The target is the copper chaperone CopZ from Clostridium.

Target sequence: MESIIKIYNLNTQKDVSKIQKVISQKEGILACEISLKKKEVQVIFNESCTDLDSIQESIENEGYMTF

Starting antibody Fv, numbered sequentially along each chain: VH: EVQLVESGGGVVQPGGSLRLSCVASGFTDSKPASNWVRQAPGKGLEWVAFVLAISNRAYYAESVRGRFTISRDDSKNTVFLQMDSLRPEDTAIYYCAKGEVFLDPDGIAAVFEHWGQGTLVTVSS VL: QSALTQPASVSGSPGQSITISCTGTTSNVGGGNFVSWYQQHPGKAPKAIIFDTDELPSGISNRFSGSKFGNTASLTISGLQAEDEADYYCAALTENLVNLFGGGTKVTVL

All structures and binding effects described here are predicted by computation, and none has been measured experimentally.

The first mutant carries VL N99W in CDR-L3, where the asparagine has no stable contact with the target. It ranks higher than the starting design and becomes the reference, the best design so far, on which subsequent mutants are built and against which they are compared. W99 does not engage the target either, and two packing contacts disappear, those of VH F50 with target M65 and VL N33 with target Y8. The contacts do not explain the gain, although the large indole ring might alter packing within the Fv.

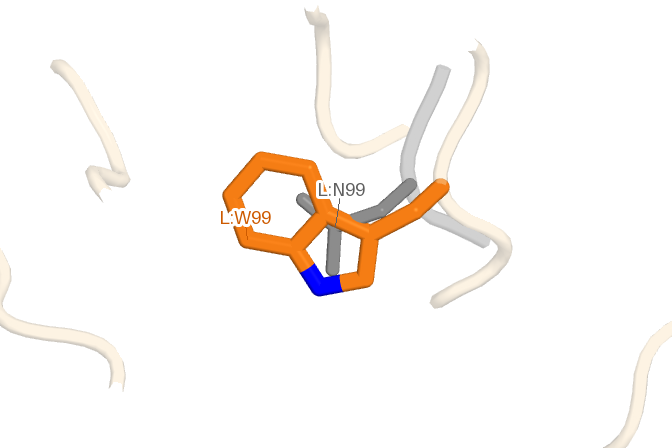
VL N99W, with no target residue near enough to draw; in the close-ups, the old side chain is gray, the new one orange and target residues blue. Only one of the repeated predictions is pictured each time, with dashes for its possible hydrogen bonds; a bond that most other predictions lack is treated as absent in the text.

VH P105E replaces a CDR-H3 proline that makes no persistent contact with CopZ. Predicted binding is improved, and the substitution joins VL N99W in the reference. The glutamate also stays clear of the target, so any benefit is presumably indirect. Releasing the backbone constraint of proline and adding a negative charge are both possible causes, which this mutant cannot separate.

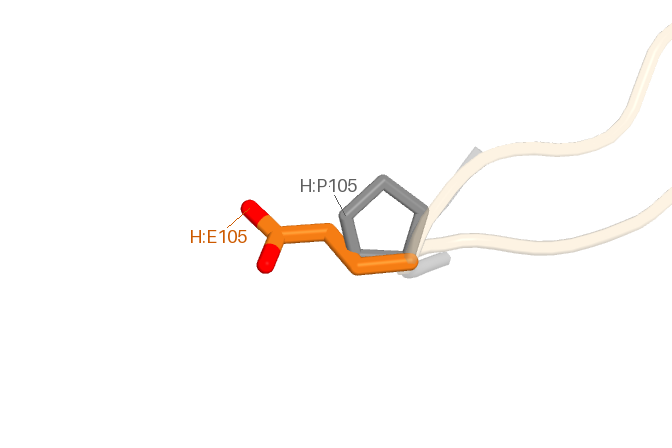
VH P105E, with no target residue close enough to be shown.

In VH V101L, a CDR-H3 valine that packs against target Y8 and F67 is lengthened by one carbon. The predicted effect is strongly negative. L101 retains both partners and reaches target K6, but VH L103 and I108 lose F67, and VL E95 loses its backbone hydrogen bond to target N9. A new salt bridge from VH K31 to target D53 and new hydrogen bonds from VH A53 and R57 to target E60 do not compensate. Leucine probably fits the space beside the aromatic rings less well than valine, disturbing its neighbors.

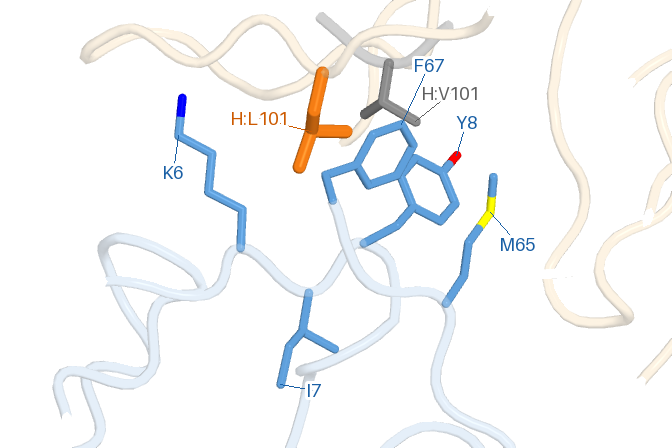
VH V101L with target K6, I7, Y8, M65 and F67.

VL E55K reverses the charge of a CDR-L2 residue that has no lasting contact with the target. The substitution is predicted to be neutral and is not retained. The lysine likewise finds no partner on CopZ, which suggests that charge at this position matters little.

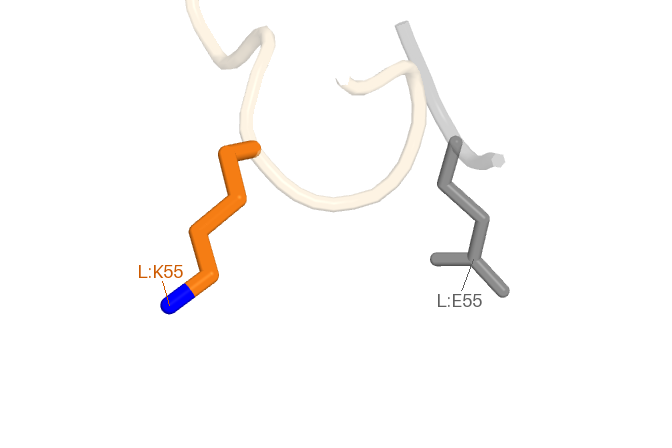
VL E55K, with the old binder superimposed on the new pose and no target residue within drawing range.

The mutant VH P32A alters a CDR-H1 proline that forms no steady interaction with the target. It ranks far lower than the reference. No reliable binding pose is obtained, so its contacts cannot be assessed. One plausible reading is that the proline ring holds CDR-H1 in a shape that supports the adjacent binding loops.

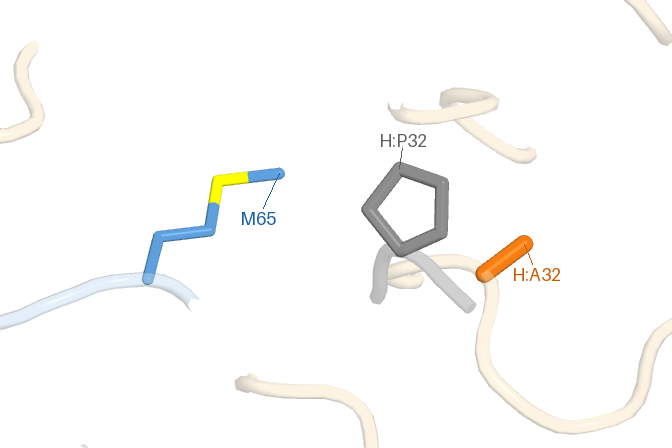
VH P32A overlaid on the pose of the reference, with target M65.

VH Y59L exchanges a CDR-H2 tyrosine that only grazes target G63 for a smaller, aliphatic residue. Predicted binding is essentially unchanged, and the reference keeps its tyrosine. L59 makes no stable target contact, and hydrogen bonds are lost between VH R57 and the backbone of target N61 and between VL E95 and target N11. These interactions, like the glancing tyrosine contact, appear to contribute little.

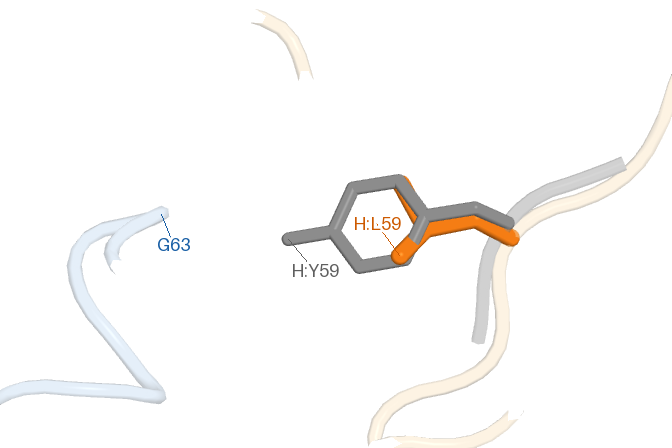
VH Y59L beside target G63.

VH V101G removes the CDR-H3 side chain that rests on target Y8 and F67. This is predicted to be strongly deleterious, and the complex can no longer be modelled with confidence. Glycine offers the aromatic rings no hydrophobic surface and makes the backbone more flexible. Together with the leucine mutant, this suggests that the site needs a side chain closely matched to it in size and shape.

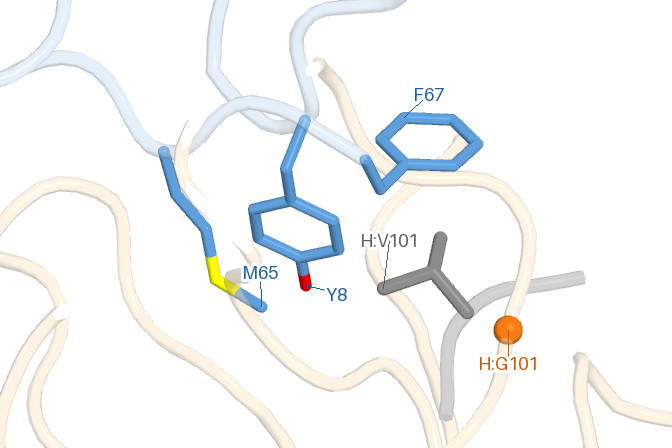
VH V101G placed on the pose of the reference, with target Y8, M65 and F67.

VL L93F lies in CDR-L3, where the leucine packs against target Y8 and M65 and forms a backbone hydrogen bond to Y8. Predicted binding is sharply reduced. F93 preserves all of these interactions, yet VH V101 and A110 lose their packing on Y8, and VH L103 loses target K39 while gaining K6. The bulkier, rigid ring probably keeps its own contacts at the expense of those made by CDR-H3, which shares Y8 with it.

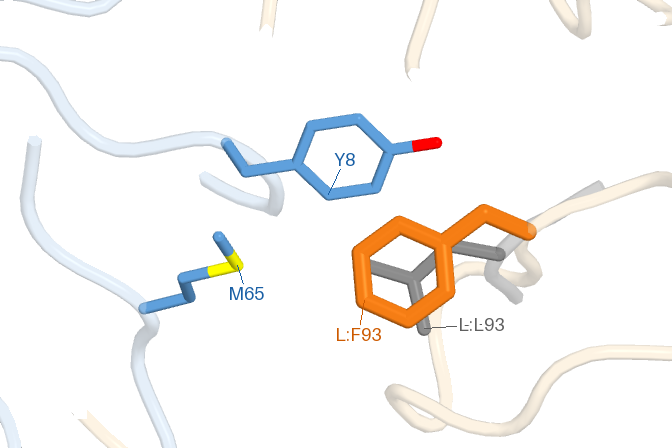
VL L93F with target Y8 and M65.

In VH L103W, tryptophan takes the place of a CDR-H3 leucine that lies against target K39 and F67. The mutant ranks much lower. W103 packs on target K6 instead of either former partner, and VH I108 also loses F67, while VL N33 gains packing on target Y8 and a hydrogen bond to K39. The indole is likely too large for the space that leucine occupies, leaving the hydrophobic F67 ring less well covered.

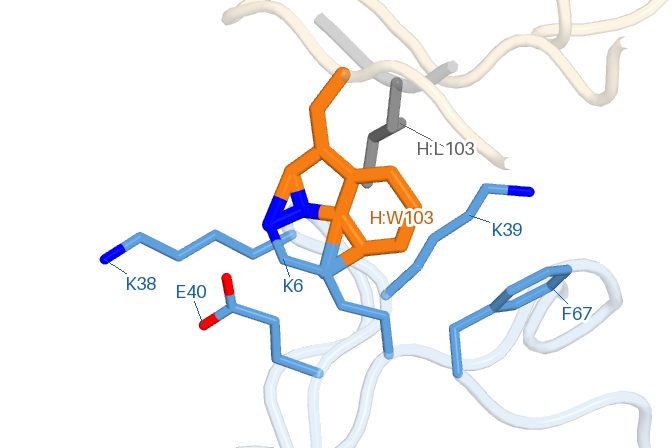
VH L103W with target K6, K38, K39, E40 and F67.

VH S55N changes a CDR-H2 serine that hydrogen-bonds to target E60 through both its backbone and its side chain. The predicted effect is negative and large, with no dependable pose from which to read new contacts. Asparagine can also donate hydrogen bonds, but its longer amide may not fit where the short hydroxyl meets this glutamate on the target helix.

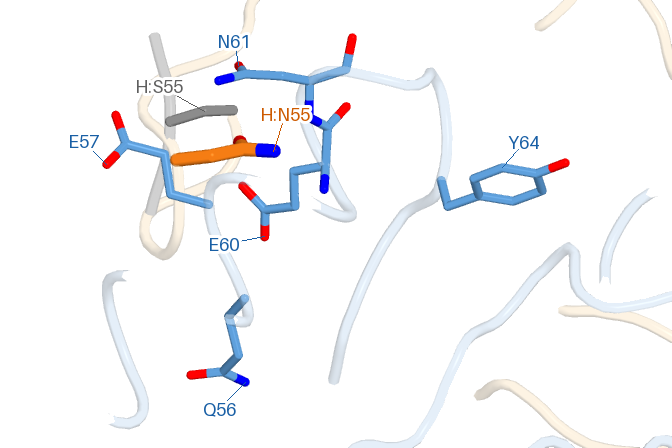
VH S55N superimposed on the pose of the reference, with target Q56, E57, E60, N61 and Y64.

VH P32Y introduces an aromatic residue at the CDR-H1 proline, which has no regular partner on the target. The substitution is predicted to be highly deleterious, and the pose is again uncertain. Since a small and a large replacement fare similarly, loss of the proline backbone geometry is a more likely cause than side-chain size.

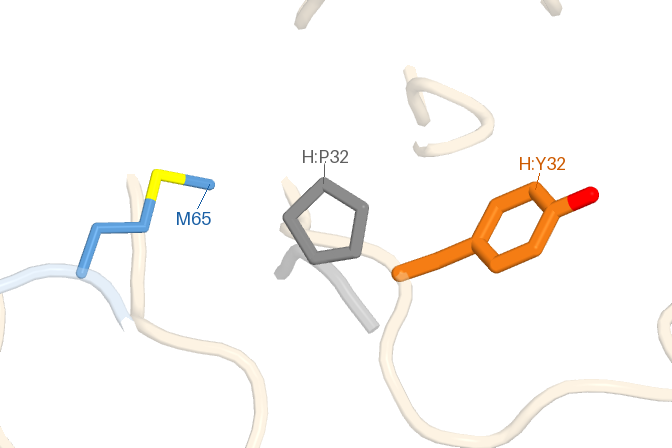
VH P32Y with target M65.

VH V101P puts a ring of similar size in place of the CDR-H3 valine that contacts target Y8 and F67. Predicted binding is greatly reduced. P101 keeps F67 but not Y8, and VH L103 loses both K39 and F67, although a salt bridge appears between VH K31 and target D53. With leucine, glycine and proline all unfavorable, the position seems to depend on the compact, branched shape of valine and the loop conformation it supports.

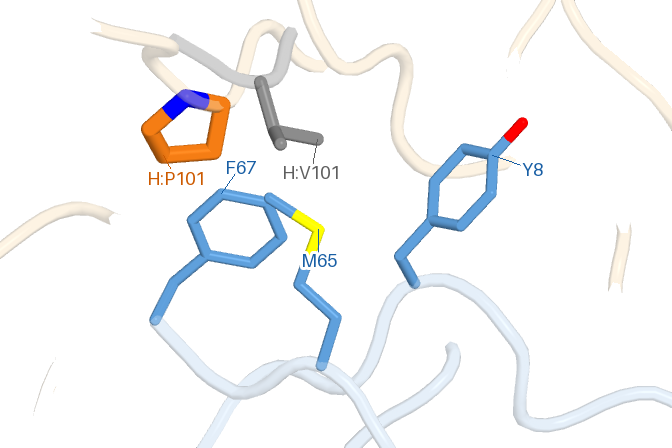
VH V101P with target Y8, M65 and F67.

VL E95P replaces a CDR-L3 glutamate whose backbone hydrogen-bonds to target N9 and whose side chain hydrogen-bonds to target N11. The predicted effect is negligible, and the reference stands. P95 gives up the N11 bond but keeps the one to N9, presumably through its carbonyl, since proline has no amide hydrogen. The glutamate side chain therefore appears dispensable.

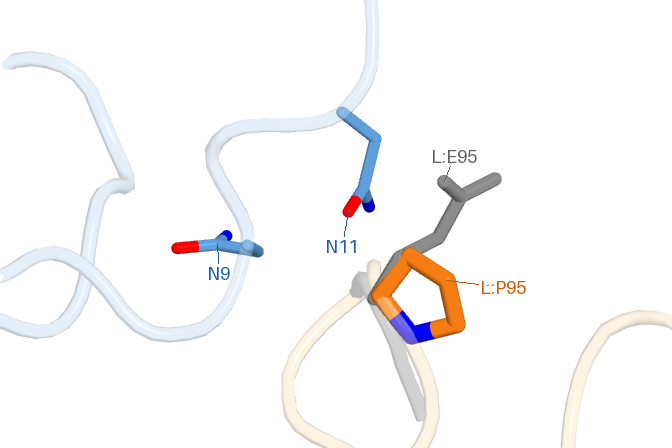
VL E95P with target N9 and N11.

The substitution VH L52R brings a positive charge to a CDR-H2 position where leucine packs against target E60 and M65. It is predicted to be beneficial, and this mutant becomes the reference. R52 still packs on M65 and adds a salt bridge to E60 and a hydrogen bond to the backbone of target T66. VH I54 and S55 lose their backbone hydrogen bonds to E60, but S55 now packs on that residue and VH R57 bonds to its backbone; VH V101 loses target Y8. Arginine probably suits this mixed surface because its aliphatic stem covers the methionine while its guanidinium group pairs with the carboxylate.

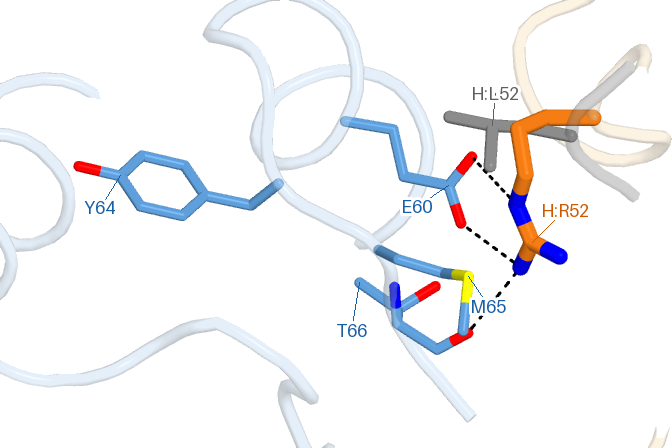
VH L52R with target E60, Y64, M65 and T66.

VL E95S shortens the CDR-L3 glutamate, which in the current reference contacts the target only through its backbone hydrogen bond to N9. The mutant ranks about level with the reference and is not carried forward. S95 maintains the same bond, consistent with a position that acts through its main chain.

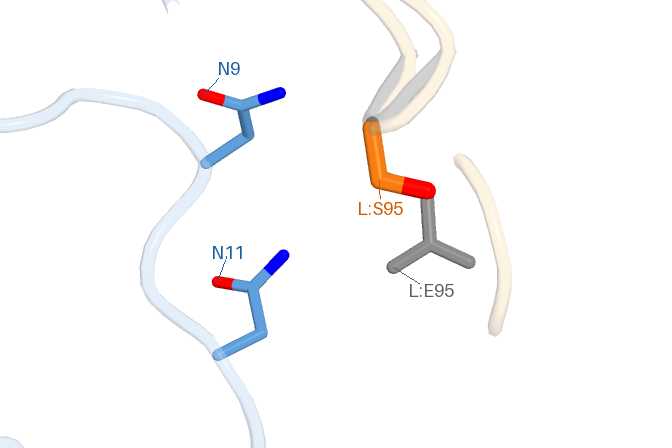
VL E95S with target N9 and N11.

The best design overall combines VL N99W, VH P105E and VH L52R. It ranks far higher than the starting design, and its interface is predicted with confidence.

Final sequence: VH: EVQLVESGGGVVQPGGSLRLSCVASGFTDSKPASNWVRQAPGKGLEWVAFVRAISNRAYYAESVRGRFTISRDDSKNTVFLQMDSLRPEDTAIYYCAKGEVFLDEDGIAAVFEHWGQGTLVTVSS VL: QSALTQPASVSGSPGQSITISCTGTTSNVGGGNFVSWYQQHPGKAPKAIIFDTDELPSGISNRFSGSKFGNTASLTISGLQAEDEADYYCAALTENLVWLFGGGTKVTVL

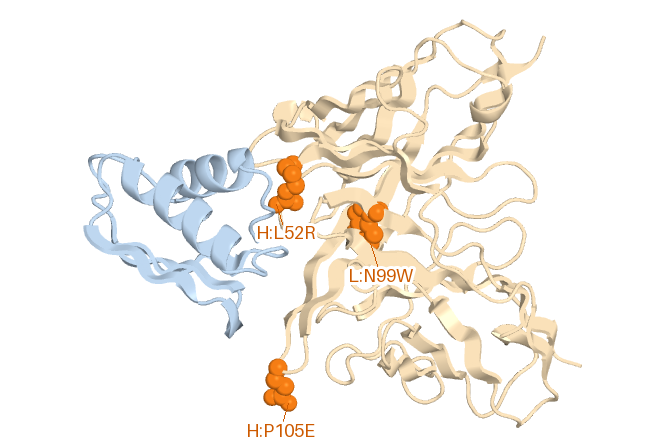
The whole final complex, with CopZ in pale blue, the Fv in pale orange and side chains that differ from the start as orange spheres.

The predictions favor a binder that covers the hydrophobic patch of target Y8, M65 and F67 with modestly sized aliphatic side chains. VH V101, L103 and I108 meet F67, VH I108 and A110 and VL L93 meet Y8, and VL L93 and L97 meet M65. At the neighboring acidic helix, they favor arginine at VH 52 and serine at VH 55 to engage target E60, with VH I54 packing alongside and VH R57 bonding to the target backbone. VL 95 holds target N9 through its main chain and tolerates glutamate, proline or serine. Away from the contacts, tryptophan at VL 99 and glutamate at VH 105 are preferred, for reasons that remain unclear. The changes predicted to cost most, and so to be avoided, are aromatic bulk at VL 93 or VH 103, asparagine at VH 55, and replacement of VH V101 or VH P32, even though that proline makes no steady contact with CopZ.